# Mutating a minibinder against a DUF1871 protein

An arginine projects from the first helix of the DUF1871 domain-containing protein of Lottiidibacillus patelloidae, and the starting minibinder surrounds it with a lysine, a serine and two aromatic rings. Nearby, the target offers a hydrophobic patch bordered by acidic side chains. The 92-residue binder covers this surface with its second and third helices and the loop between them. All structures and binding outcomes here are predicted by computation, not measured.

Target sequence: MTIKWREERMRQLNEKILKIIHEWDPYRTEQFSNDAEAADVIQLVHSGLNIEKLSVEIKKVYDHSFEGDLPLSKCRNLAEKVHELFMNSSC

Starting binder sequence: SALERVRGLLREAQRIHRSLRDGGDAELAVSHAEPFVRRLEFLLNLAESSSAAGDTKSTEFYLNFAFSVARQKAKQIPELVARLRRERAAAQ

Computed backbone of the complex, before any changes:
């Protein structure tokens, strides 16, 4: 019970993060086509980075995948949302 | 089982990594195959942990996520290899 409940809480958090990433969709691709990048972002959120560092790492992920130069301000918008969600789940 | 299918996808990603590394495409092995392996390991570990806990809903979520990642990279990596080979041929 306790172990299963922890797994359910973890999945619920990750599911919410994934939904935010899908809605963010900076390149306007089809839903689910960028889940490799989404997996990286989820892993970065769990690594405990502050918003500034998380913004930079998100930018690296997407710039690498799309050979682009995504504005840091867009990456910060995502970082703020998923970081807040992560910090609130720690309680 | 879906869990065994994802384990198979991870083995395929590892084979792609070795093929690129050993076949002279070391930059693609580092830049694309290693992250692909790492992403699948991450999701598979979560799926396995959820399965061991008896949490079938979470298991299914992580396995579906892993399939989505594999579909994406199964299309992208061959296209990148083909592009690299064309670029090398043009540079000669």
């Amino acid at each position: 019970m306790t172990i299963k409940w922890r797994e359910e809480r973890m999945r619920q958090l990750n599911e919410k993060i994934l939904k935010i990433i899908h809605e963010w969709d900076p390149y306007r691709t089809e839903q689910f086509s960028n889940d490799a990048e989404a997996a990286d972002v989820i892993q970065l959120v769990h690594s405990g980075l502050n918003i500034e560092k998380l913004s930079v790492e998100i930018k690296k992920v997407y710039d690498h995948s799309f050979e682009g130069d995504l504005p840091l301000s867009k990456c910060r918008n995502l970082a703020e949302k998923v970081h807040e969600l992560f910090m609130n789940s720690s309680c | 089982s879906a869990l065994e299918r994802v384990r198979g996808l991870l083995r395929e990603a590892q084979r792609i990594h070795r093929s690129l590394r050993d076949g002279g495409d070391a930059e693609l092995a580092v830049s694309h195959a290693e992250p692909f392996v790492r992403r699948l390991e991450f999701l598979l570990n979560l799926a396995e942990s959820s399965s061991a806990a008896g949490d079938t809903k979470s298991t299914e979520f992580y396995l579906n996520f892993a399939f989505s990642v594999a579909r994406q990279k199964a299309k992208q990596i061959p296209e990148l290899v083909a592009r690299l080979r064309r670029e090398r041929a043009a540079a000669q």

Each mutant changes one binder residue in the running best and is compared with that design.

## E34->R

The E34->R mutant is a better predicted binder than the starting design and becomes the running best. Neither glutamate nor arginine makes a lasting target contact from this helix 2 position. The charge reversal may suit the acidic target surface at a distance, but no direct interaction explains the gain.

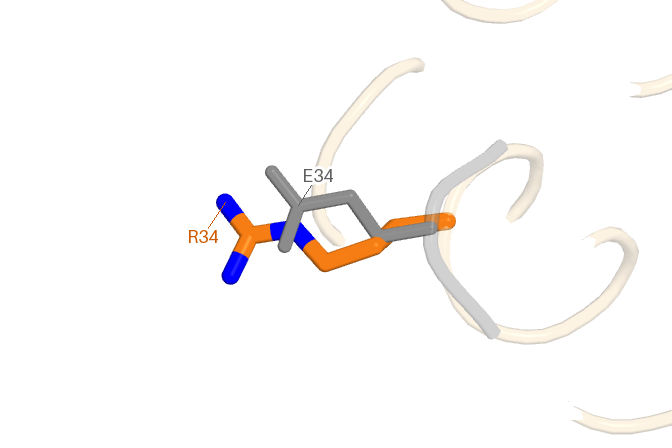
E34->R, with the old side chain gray and the new one orange; target residues, blue in other close-ups, are too distant to appear. Only one of the repeated predictions is pictured each time, with dashes for its possible hydrogen bonds; only those that persist from model to model count as bonds in the text.

## K57->E

K57->E, in helix 3, gives a poorer predicted binder. Lysine lies against target R11 despite their like charges, whereas glutamate forms a salt bridge with it. Elsewhere, binder A53 gains contact with target E7, and binder K73 loses its salt bridge to target E37. The attractive new pair brings no net benefit, for reasons the contacts leave unclear.

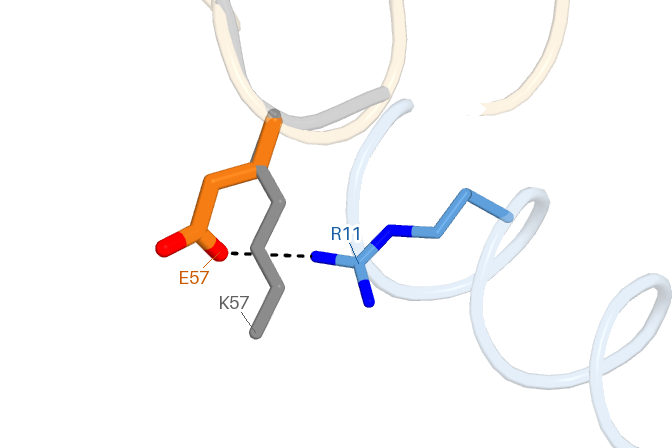
K57->E beside target R11.

## S49->A

With S49->A, predicted binding is essentially unchanged, and serine stays. Alanine lacks the hydroxyl that hydrogen-bonds from helix 2 to target E7 and only grazes that residue, suggesting that this bond is dispensable.

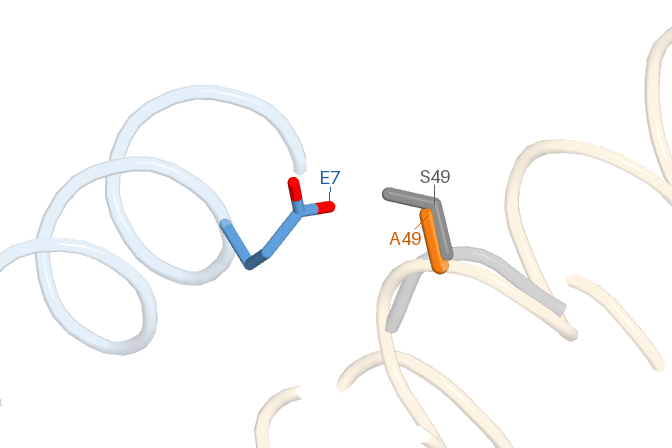
S49->A beside target E7.

## Q76->R

The Q76->R mutant is a poorer predicted binder. The helix 3 glutamine brushes target loop residues F32 and N34, while arginine finds no stable partner. So small a contact change hardly explains the decline, but added positive charge evidently does not help everywhere.

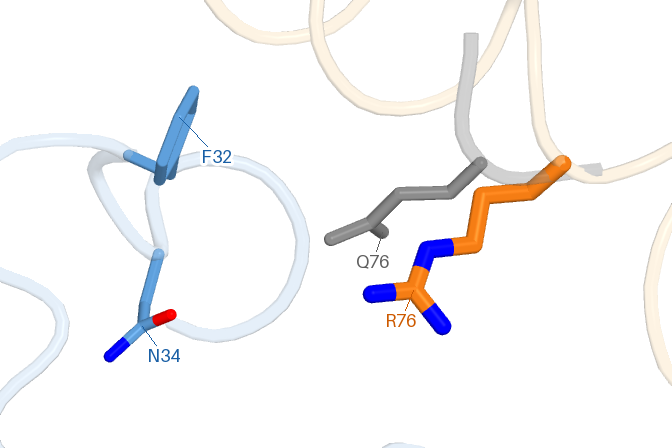
Q76->R with target F32 and N34.

## S50->N

S50->N produces a much poorer predicted binder. The helix 2 serine hydrogen-bonds to target E7; asparagine merely rests against it. Binder R39, F42 and D55 lose packing against target A39, I42 and E7, respectively, although binder Q72 gains contacts with target S33. These scattered changes suggest that the larger side chain shifts the binder's seating.

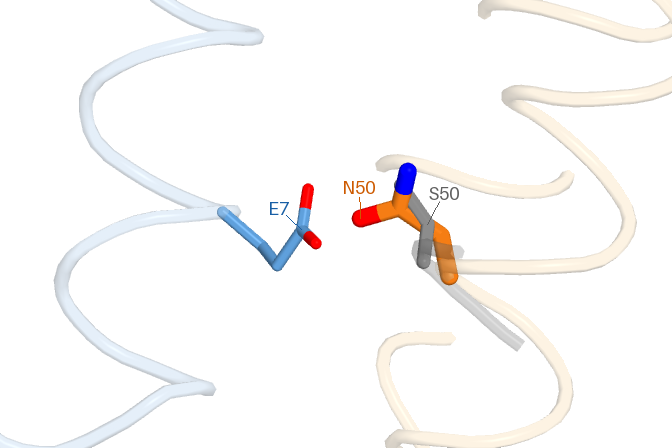
S50->N beside target E7.

## R38->H

R38->H yields a comparable predicted binder and is not kept. Histidine gives up the salt bridge from helix 2 to target D40 with no steady contact in return, so this charge pair appears to contribute little.

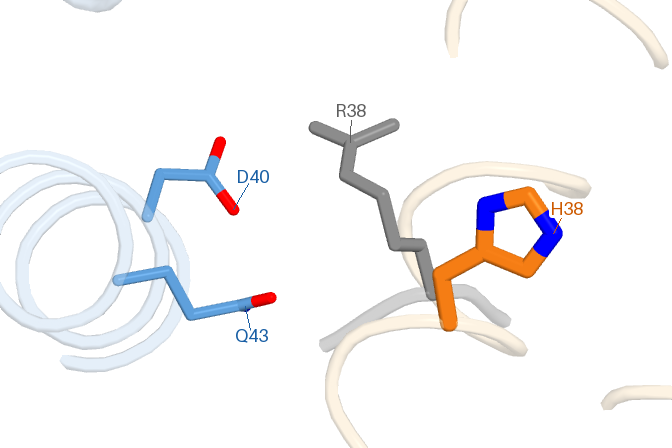
R38->H with target D40 and Q43.

## R39->H

The R39->H mutant is neither a better nor a poorer predicted binder, and arginine stays. Histidine preserves this helix 2 position's packing against target A36, A39 and D40 and its hydrogen bond to the A36 backbone, while another hydrogen bond replaces the D40 salt bridge. Binder K73 loses its contacts with target A36 and E37. Fit and hydrogen bonding may matter more than charge here.

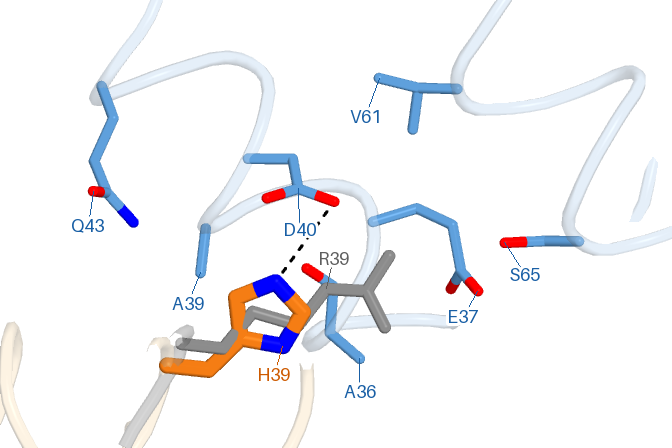
R39->H among target residues including A36, A39 and D40.

## Q72->M

A poorer predicted binder results from Q72->M in helix 3. Glutamine lies against target F32 and N34 and hydrogen-bonds to target E37 and the backbone of D35 and A36. Methionine contacts only target S33, and the salt bridge from binder K73 to target E37 also disappears. The amide's polar network is probably what methionine fails to replace.

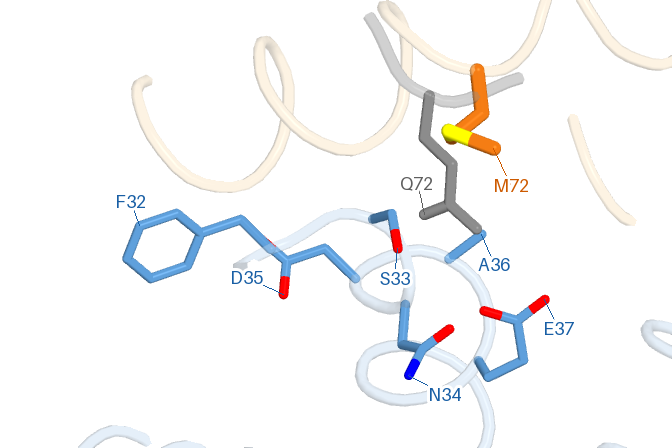
Q72->M beside the target segment from F32 to E37.

## D55->N

D55->N, in the loop between helices 2 and 3, makes a poorer predicted binder. Aspartate nestles against target K4 and E7 and bonds to the backbone of target E8, despite that residue's like charge. Asparagine retains only a hydrogen bond to E8, while binder S49 and S58 lose their bonds to target E7 and R11. Relieving the repulsion apparently does not repay a looser fit.

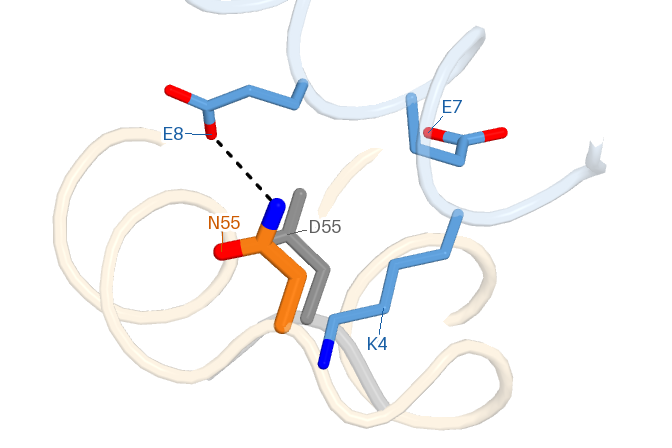
D55->N with target K4, E7 and E8.

## Y62->Q

The Y62->Q mutant is a far poorer predicted binder. The helix 3 tyrosine lies against target R11 and hydrogen-bonds to target N14; with glutamine, the binder cannot be placed reliably. Since glutamine can also form hydrogen bonds, the ring's surface and reach are the likely missing features.

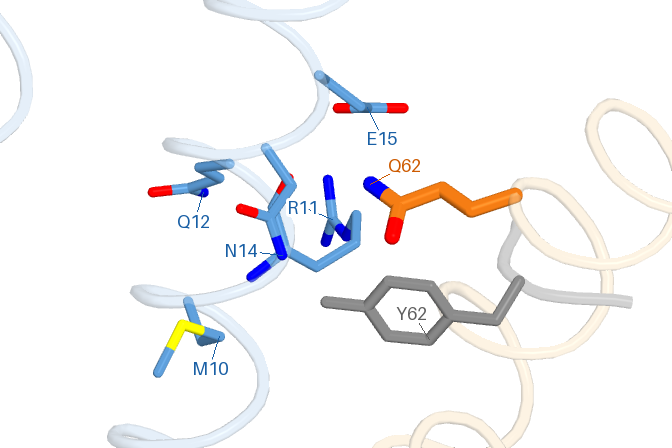
Y62->Q laid onto the earlier design's pose, near target residues including R11 and N14.

## A53->I

Predicted binding holds level with A53->I, which is not carried forward. At the end of helix 2, isoleucine turns glancing contacts with target I3, K4 and E7 into fuller packing. However, binder S49 and S50 lose their hydrogen bonds to target E7, and binder D55 its packing there, so gains and losses may cancel.

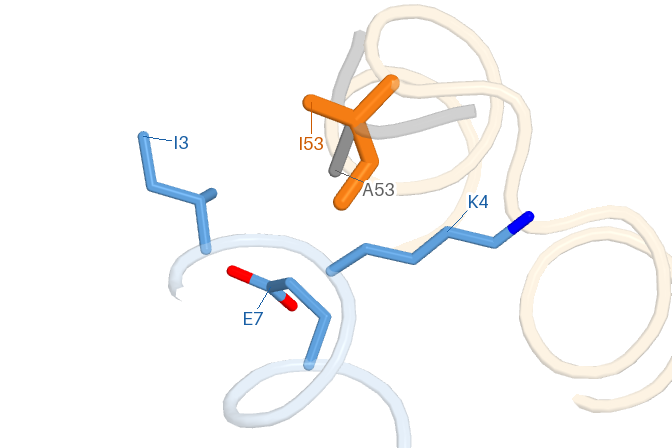
A53->I with target I3, K4 and E7.

## L43->E

L43->E makes a much poorer predicted binder, with no dependable binding arrangement. The helix 2 leucine only skims target A39, so lost contact alone is a weak explanation. Glutamate may bury a charge near the hydrophobic patch or disturb the binder's own helix packing.

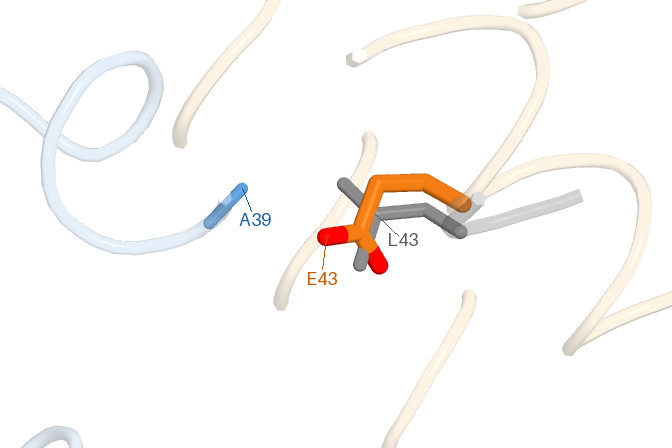
L43->E laid onto the earlier design's pose, beside target A39.

## F65->W

F65->W leaves the design a poorer predicted binder. From helix 3, both rings contact target L18, D35, A38, A39 and I42, and tryptophan adds a hydrogen bond to the D35 backbone. The contacts do not account for the decline, though the larger ring may fit this patch less comfortably.

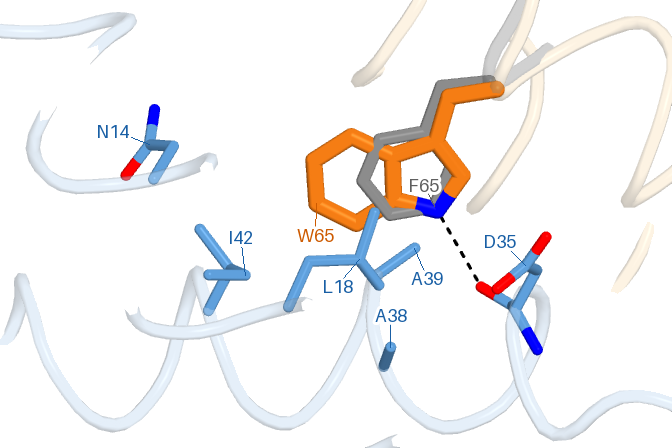
F65->W among target N14, L18, D35, A38, A39 and I42.

## S31->V

The S31->V mutant, in helix 2, is a poorer predicted binder. Valine keeps serine's contact with target H64 and adds a backbone hydrogen bond to it. Binder Q72, however, loses its packing against target N34, and binder K73 its salt bridge to target E37, perhaps reflecting a less favorable placement of helix 3.

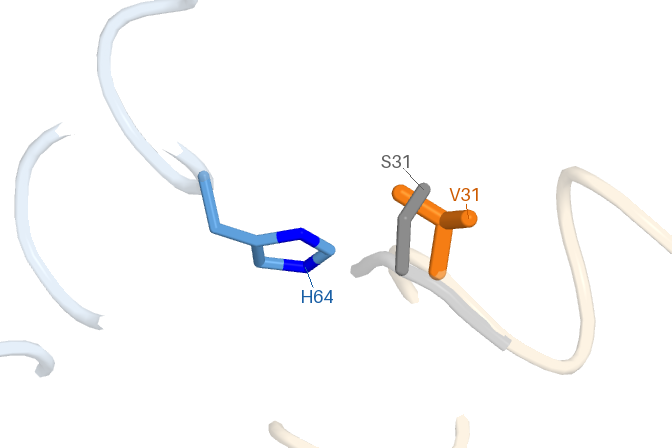
S31->V beside target H64.

## P35->A

P35->A gives a better predicted binder and joins E34->R in the running best. Neither proline nor alanine steadily touches the target, but nearby residues gain contacts: binder L28 meets target E67, binder S31 hydrogen-bonds to target H64, and binder H32 bonds to the H64 backbone. Proline interrupts helical hydrogen bonding, so its removal plausibly lets this part of helix 2 settle against the target.

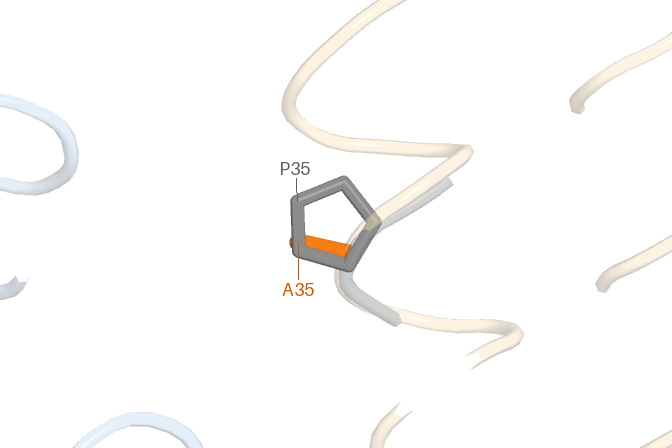
P35->A, with no target residue near enough to be drawn.

## R71->Y

Against the new running best, R71->Y is a similar predicted binder and is not kept. The helix 3 arginine scarcely reaches target F32, whereas tyrosine rests against it, as binder Q76 now does too. Extra contact with this loop residue brings no evident advantage.

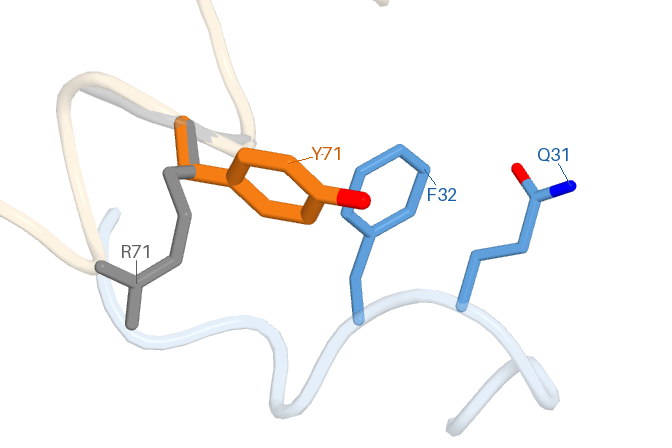
R71->Y with target Q31 and F32.

## S49->N

S49->N leaves predicted binding about the same, and serine again stays. Like alanine, asparagine trades the hydrogen bond to target E7 for a faint contact, supporting the inference that this position is tolerant.

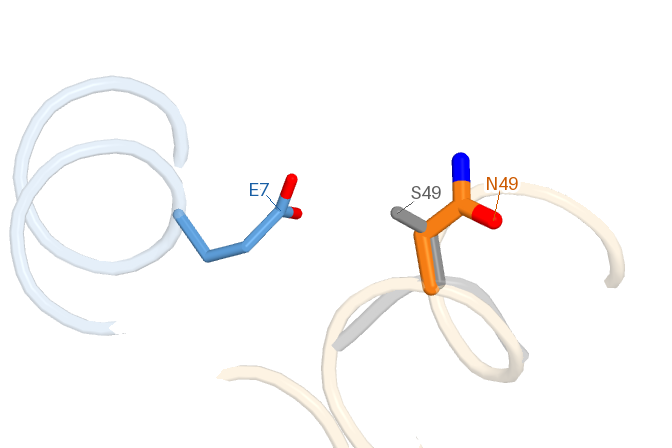
S49->N beside target E7.

## Y62->Q

Made in the E34->R + P35->A background, Y62->Q is again a far poorer predicted binder. Without the tyrosine that engages target R11 and N14, no reliable complex emerges. The improvement in helix 2 evidently cannot compensate.

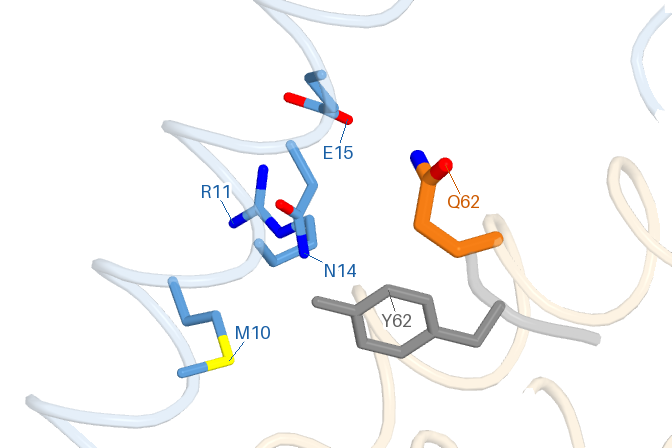
Y62->Q laid onto the earlier design's pose, with target M10, R11, N14 and E15.

## E34->R + P35->A

The best design overall carries E34->R + P35->A. It is a far better predicted binder than the start and has a confidently modelled interface, although neither new side chain makes steady contact with the target.

Final binder sequence: SALERVRGLLREAQRIHRSLRDGGDAELAVSHARAFVRRLEFLLNLAESSSAAGDTKSTEFYLNFAFSVARQKAKQIPELVARLRRERAAAQ

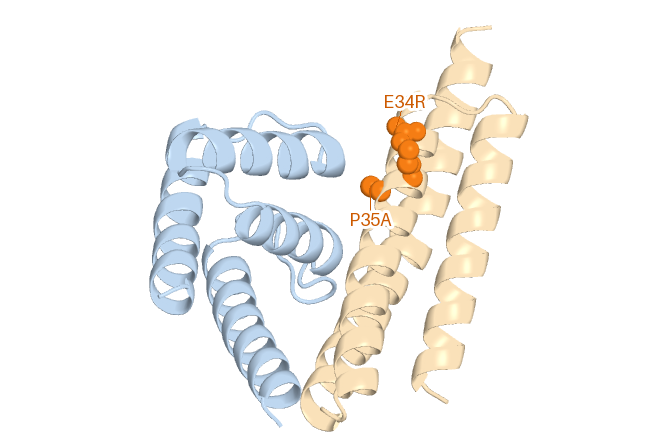
The final complex, with the target pale blue, the binder pale orange and the side chains from E34->R + P35->A as orange spheres.

## What the target wants from a binder

The predictions favor an aromatic center on helix 3: tyrosine at binder position 62 against target R11 and N14, and phenylalanine rather than tryptophan at 65 over target L18, A38, A39 and I42. Binder F42 and F61 extend this packing, though neither is tested by mutation. Around that center, the preferred binder residues are a small serine at 50 facing target E7, aspartate at 55 beside target K4 and E8, and glutamine at 72 bonding to the target backbone at D35 and A36. Binder position 39 accepts arginine or histidine, and 38, 49, 53 and 71 tolerate the substitutions tried.

Away from direct contact, the predictions favor arginine at binder position 34 and helix-forming alanine at 35. They most strongly disfavor glutamate at 43, asparagine at 50 and glutamine at 62, and also count against valine at 31 and arginine at 76. Locally appealing changes deserve caution: a new salt bridge at 57, relieved repulsion at 55 and an extra hydrogen bond at 65 each accompany poorer predicted binding.